Side chains at the interface of a minibinder and a VOC family protein

The starting design was a 71-residue minibinder that lay against its target, a VOC family protein from Actinomycetes, mainly through one helix and one strand. All structures and binding effects described here came from computation rather than measurement.

Target sequence: MTSGDLMKAELDGIFAVKLPVKELATSRRWYEKVFDLTTQFEFPDEHGVIRGVAYDCPGLGNSGLALRERPDIAGLSGFDPVLFGVKDKQAVDAWIAHLTALGIEHQLVLATIGWLVIFHDPDGLEIHLYSRERHGKELAGTPGRGRPATGA

Starting binder: PDNSEYTLVEITDRLRDEYSDNITFAIIKYKDQLGDDPTLTVKLSVVYKDGKELVKKWKFRLRNGLYKNIS

Structure prediction before any mutation:
Amino acid sequence: MTSGDLMKAELDGIFAVKLPVKELATSRRWYEKVFDLTTQFEFPDEHGVIRGVAYDCPGLGNSGLALRERPDIAGLSGFDPVLFGVKDKQAVDAWIAHLTALGIEHQLVLATIGWLVIFHDPDGLEIHLYSRERHGKELAGTPGRGRPATGA
Amino acid sequence: PDNSEYTLVEITDRLRDEYSDNITFAIIKYKDQLGDDPTLTVKLSVVYKDGKELVKKWKFRLRNGLYKNIS
Repeated sequence: MTSGDLMKAELDGIFAVKLPVKELATSRRWYEKVFDLTTQFEFPDEHGVIRGVAYDCPGLGNSGLALRERPDIAGLSGFDPVLFGVKDKQAVDAWIAHLTALGIEHQLVLATIGWLVIFHDPDGLEIHLYSRERHGKELAGTPGRGRPATGA
Repeated sequence: PDNSEYTLVEITDRLRDEYSDNITFAIIKYKDQLGDDPTLTVKLSVVYKDGKELVKKWKFRLRNGLYKNIS
């Protein structure tokens, strides 16, 4: 018997990853180029100026990617709101080549379980790609006195 | 100087393959300098289980999709 006995409050996946951006025109060009996006909707303001966009994003299944213009937003530099999955080592290497070809600075991190690619959008928002394939090294709790971050 | 030319995958794999199970952390940073003479800087940082650290850096020139070490 479940709590509540009637209906459970359930989710049905992630509808969209929705990201704030300071200048939509710049960020559209960047995200569309990096993630091979297909525009599904545009959201004009009362003067007809596009202030938001929603995309179909390859690899996200039924989930979308959306951008919303927030010119006065603070705190985007270094903010890491999303962790995308990539399949394996080959996919990681393809992303490194793709980012390099685009001139986008990035880093490949040996994370606890898999390989992690980190790069930044035009506002400094931090994007993470994490491999579902494990690298196979025994890293959790190892010396150097680094440890898993406490809290979430 | 090394006259060999590499794909980026080959560079990355060589860096992955050079480090044993005795590491706790590794980062490879890729920084491009596009333009008339496009180059790529690759910086490896490794932390070993004993706490020692290693930093190495290479610069490559890009020609026809291949990278030649020019460090």

The binder's first strand paired with a target strand, with backbone hydrogen bonds running from binder A26, I28 and Y30 to target L110, L108 and H106. Alongside it, the binder's first helix met a target helix. There, binder L8 rested on target I96, A97 and T100, while binder D13 and R16 formed salt bridges with target K89 and D93. This design was the first running best, and each trial was built on the running best of the moment.

1. D21→W and D32→Y together left the binder's predicted hold on the target far looser. Binder D21, in a loop, had grazed target K137, and D32, in the first strand, had sat against target T100 and G103. The variant had no reliable pose. Either large aromatic ring may have been hard to accommodate, but their effects could not be separated.

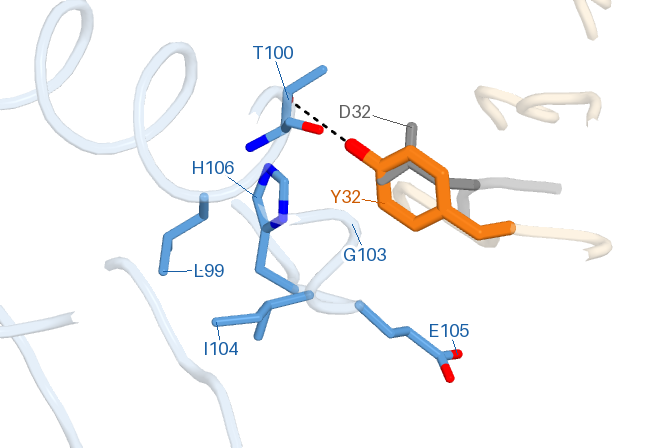
Binder D32→Y near target T100, G103 and I104, with the old side chain in gray, the new one in orange and target residues in blue. The close-ups each come from a single predicted structure, whose polar contacts are dashed; the text counts only contacts that most of the models share.

2. K31→M with K49→H rendered the binder far less sticky in the prediction. Binder K31 had lain against target E105 from the first strand, whereas loop residue K49 had no lasting contact. Methionine removed a positive charge beside an acidic residue, but with two changes and no dependable pose, the cause stayed open.

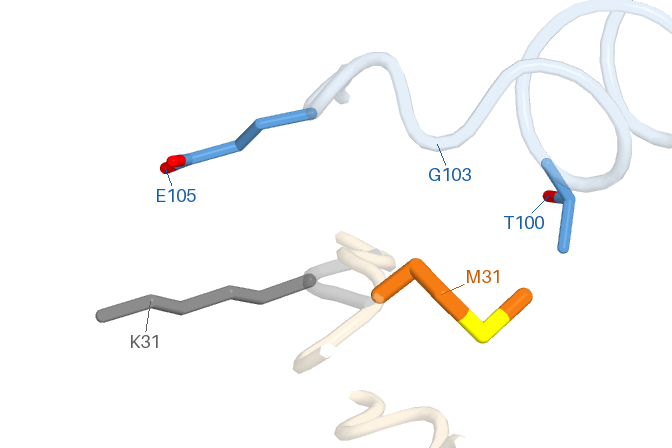
Binder K31→M, laid onto the earlier design's pose, with target T100, G103 and E105.

3. Once L8→D and K29→T were made, the modelled interaction was severely undermined. Binder L8 had covered target I96, A97 and T100, and strand residue K29 had leaned on target Q107. The variant could not be placed with confidence. Burying a carboxylate on a largely nonpolar patch was plausibly costly, though the threonine may also have contributed.

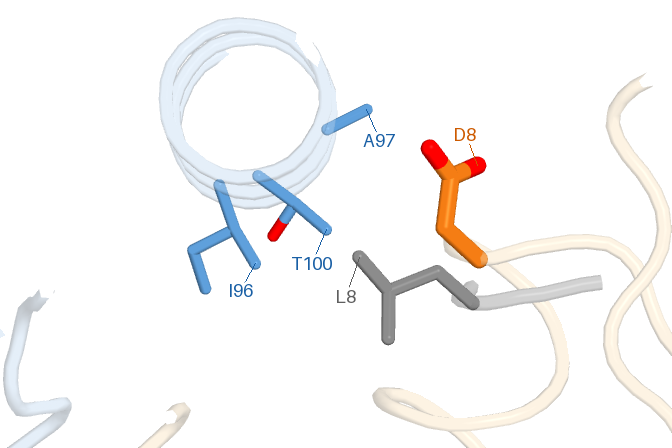
Binder L8→D beside target I96, A97 and T100.

4. R16→L was a gain for predicted binding and became the running best. On the binder's helix, arginine had formed a salt bridge with target D93 but also pressed against the like-charged K89. Leucine gave up the bridge and lightly touched target K89, L108, L110 and W115. Elsewhere, binder S20 gained hydrogen bonds to target K137, and binder L34 eased off target G103. Relief of charge repulsion beside a hydrophobic patch may have outweighed the lost bridge.

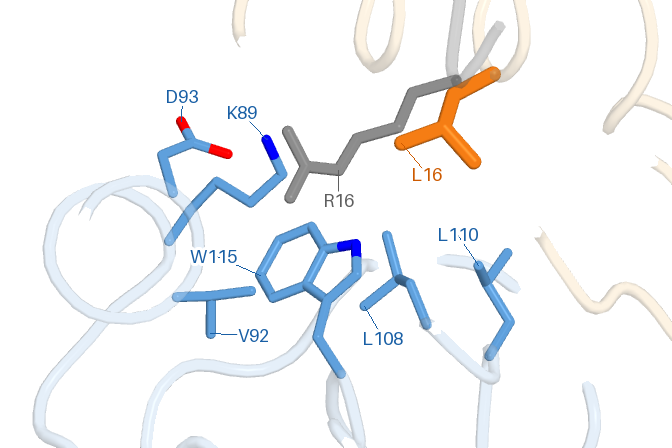
Binder R16→L among target K89, D93, L108, L110 and W115.

5. I23→W left the computed hold far looser than that of the running best. Isoleucine in this binder loop had brushed target L110 and L139. Tryptophan settled against L110, but a salt bridge between binder D21 and target K137 disappeared, suggesting that the bulky ring disturbed the loop.

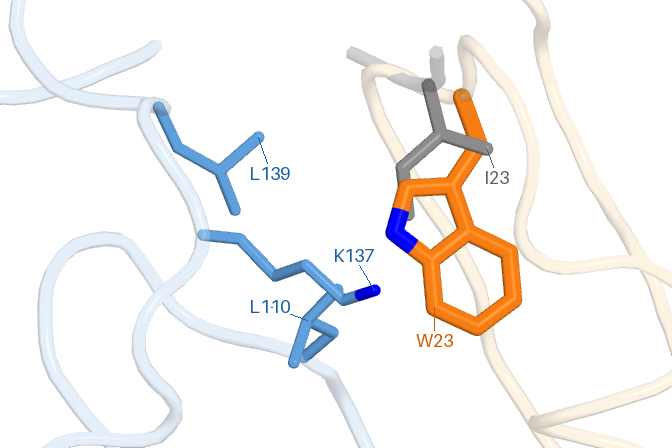
Binder I23→W with target L110, K137 and L139.

6. L40→V made the modelled binder less sticky toward the target. From the binder's second strand, leucine had just reached target T100, while valine made no lasting contact. The shorter side chain probably lacked the reach.

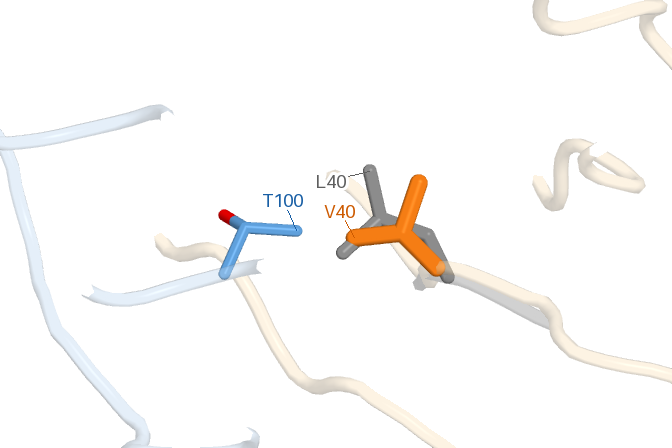
Binder L40→V and target T100.

7. With L8→K and L34→R in place, the predicted interaction was weakened. Binder K8 still lay against target I96 and T100 and hydrogen-bonded to the latter, but lost leucine's contact with A97. In the binder loop, L34 had skimmed target G103, whereas R34 hydrogen-bonded to the backbone of target T100. Binder Y30 also lost its packing with target I96, among other losses. The new polar contacts apparently did not repay what the pair cost.

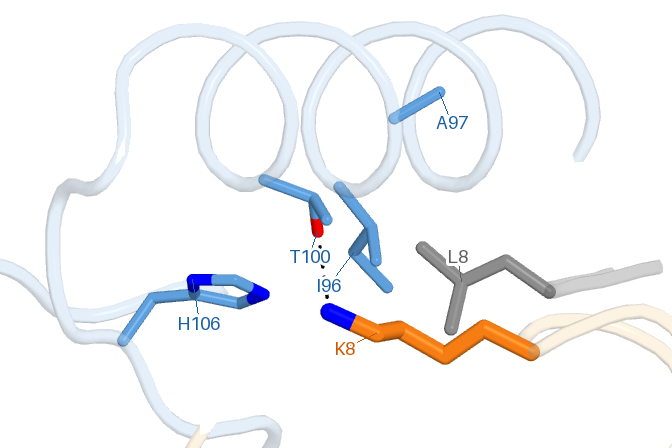
Binder L8→K with target I96, A97, T100 and H106.

8. L8→Y was a large loss for predicted binding. Leucine's fit against target I96, A97 and T100 gave way to a complex with no trustworthy pose. This substitution came alone, so it isolated binder position 8, where the space between the helices seemed ill suited to a large ring with a polar tip.

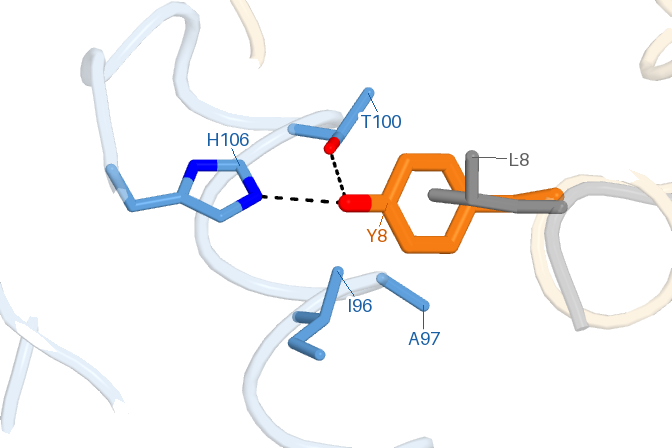
Binder L8→Y with target I96, A97, T100 and H106.

9. A26→S left the expected hold far looser. Binder A26 had both hydrogen-bonded through its backbone to target L110 and nestled against it, but the serine variant had no convincing pose. Serine can make the same backbone bond, so the likelier trouble was a hydroxyl in nonpolar surroundings.

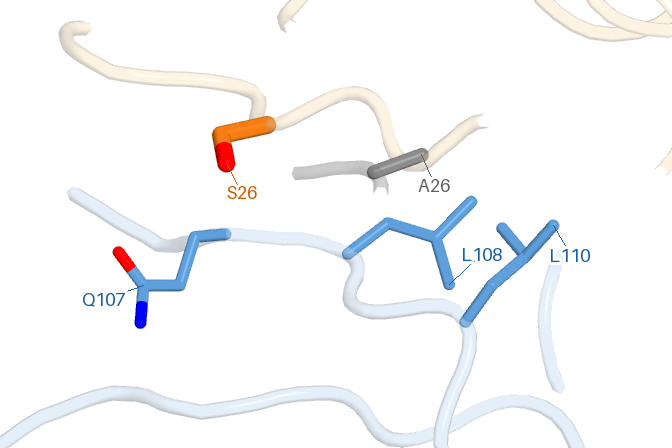
Binder A26→S, laid onto the earlier design's pose, with target Q107, L108 and L110.

10. K31→Y rendered the binder about as sticky as before in the prediction and was not kept. Tyrosine lay against target E105 as lysine had, suggesting that this strand position did not need a positive charge.

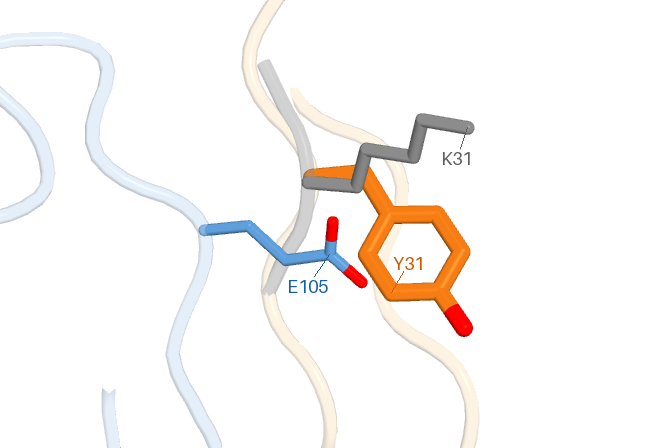
Binder K31→Y beside target E105.

11. Once K31→E was made, the computed interaction was roughly preserved, and the running best stood. Glutamate still rested on target E105 despite their like charges, and binder L34 regained its packing with target G103. Tolerance of a charge reversal argued against lost attraction as the explanation for trial 2.

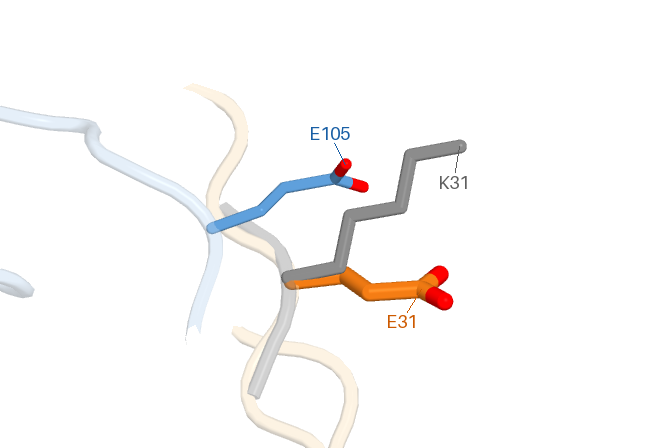
Binder K31→E beside target E105.

12. L16→V with D21→L was a heavy loss for modelled binding. Binder L16 had lightly touched target K89, L108, L110 and W115, and binder D21 had paired with target K137. No reliable pose emerged. Valine is shorter and less comfortable in a helix, and leucine cannot form a salt bridge, so either change could have been responsible.

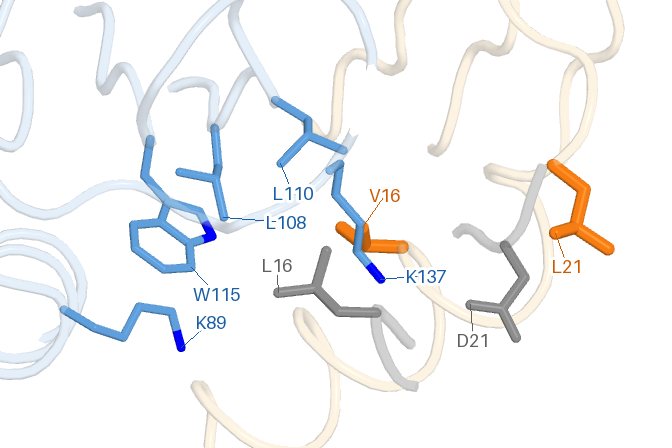
Binder L16→V and D21→L with target K89, L108, L110, W115 and K137.

13. F25→Y and A26→L tightened the predicted hold, and both were carried forward. In the binder's first strand, Y25 grazed target R145 as phenylalanine had. L26 kept the backbone hydrogen bond to target L110 without alanine's packing, while binder I23 settled against target L139. These modest contact changes did not clearly explain the gain, and neither substitution could be credited alone.

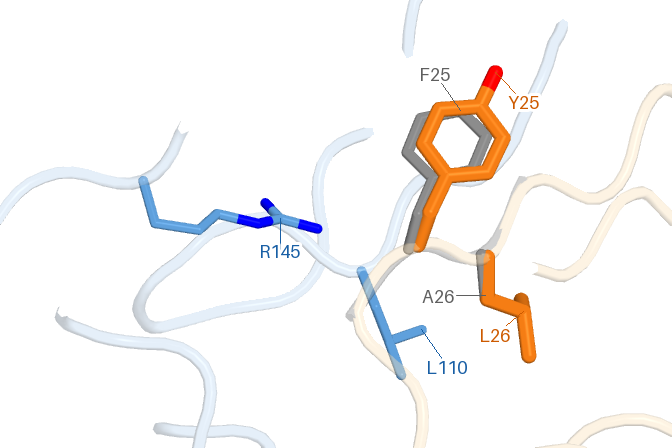
Binder F25→Y and A26→L with target L110 and R145.

14. K29→L made the binder far less sticky in the model. Lysine had leaned on target Q107, but leucine met target E105 instead, and the pose shifted. The binder's helix gained packing on target L108, yet its loop lost the S20 hydrogen bond and D21 salt bridge to target K137, along with the I23 contact with target L139. Lysine may have helped keep the paired strand in position.

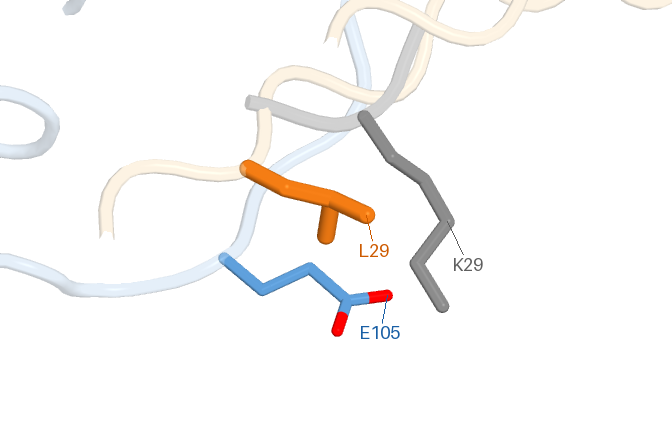
Binder K29→L near target E105, with the old binder laid onto the new pose.

15. Once D32→P was made, the predicted interaction was strengthened, giving a new running best. Aspartate had rested only on target G103, whereas proline fitted against T100, G103 and I104. Binder L40 also closed in on target T100. The compact nonpolar ring probably suited this spot where the target's helix turned into a loop, and it may have steadied the end of the binder's strand.

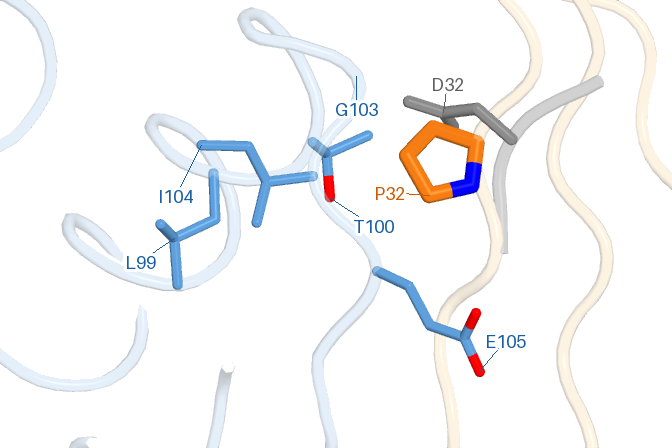
Binder D32→P with target T100, G103 and I104.

16. I11→L was essentially neutral for predicted binding and was not kept. Neither side chain at this position in the binder's helix made lasting contact with the target, consistent with a conservative swap away from the interface.

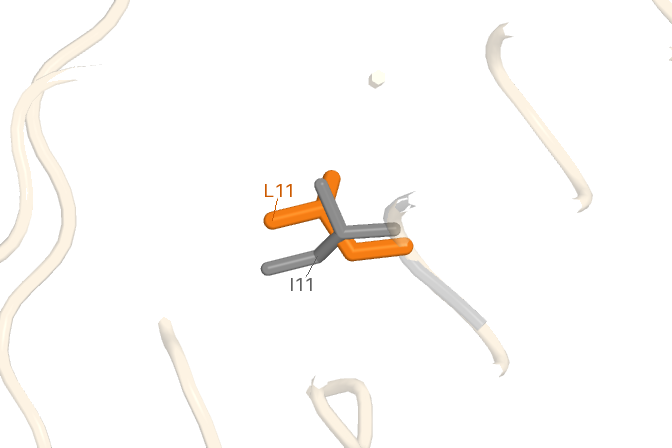
Binder I11→L, with no target residue close enough to be drawn.

The best design overall came from trial 15 and carried R16→L, F25→Y, A26→L and D32→P. Its predicted binding was far better than that of the start, and its interface was modelled with confidence.

Final binder: PDNSEYTLVEITDRLLDEYSDNITYLIIKYKPQLGDDPTLTVKLSVVYKDGKELVKKWKFRLRNGLYKNIS

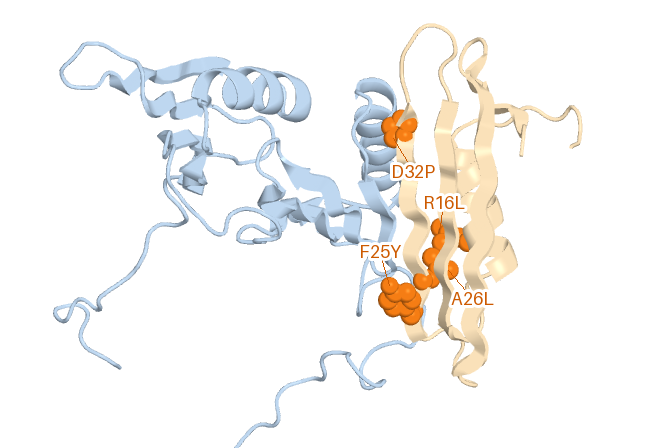
The whole final complex, with the target in pale blue, the binder in pale orange and side chains that differ from the start as orange spheres.

The predictions favored a binder whose strand paired through positions 26, 28 and 30 with target L110, L108 and H106, backed by well-fitted nonpolar side chains. On the binder, that meant leucine at 8 against the target helix, leucine over arginine at 16, leucine over valine at 40, proline at 32, and Y25 together with L26. They also favored keeping binder K29 against target Q107, and the loop that presented S20 and D21 to target K137. Binder position 31 accepted tyrosine or glutamate, and 11 accepted leucine. The changes to avoid were bulky aromatics at binder positions 8 and 23, serine at 26, leucine at 29 and probably a charge at 8, though that was only tested alongside other substitutions.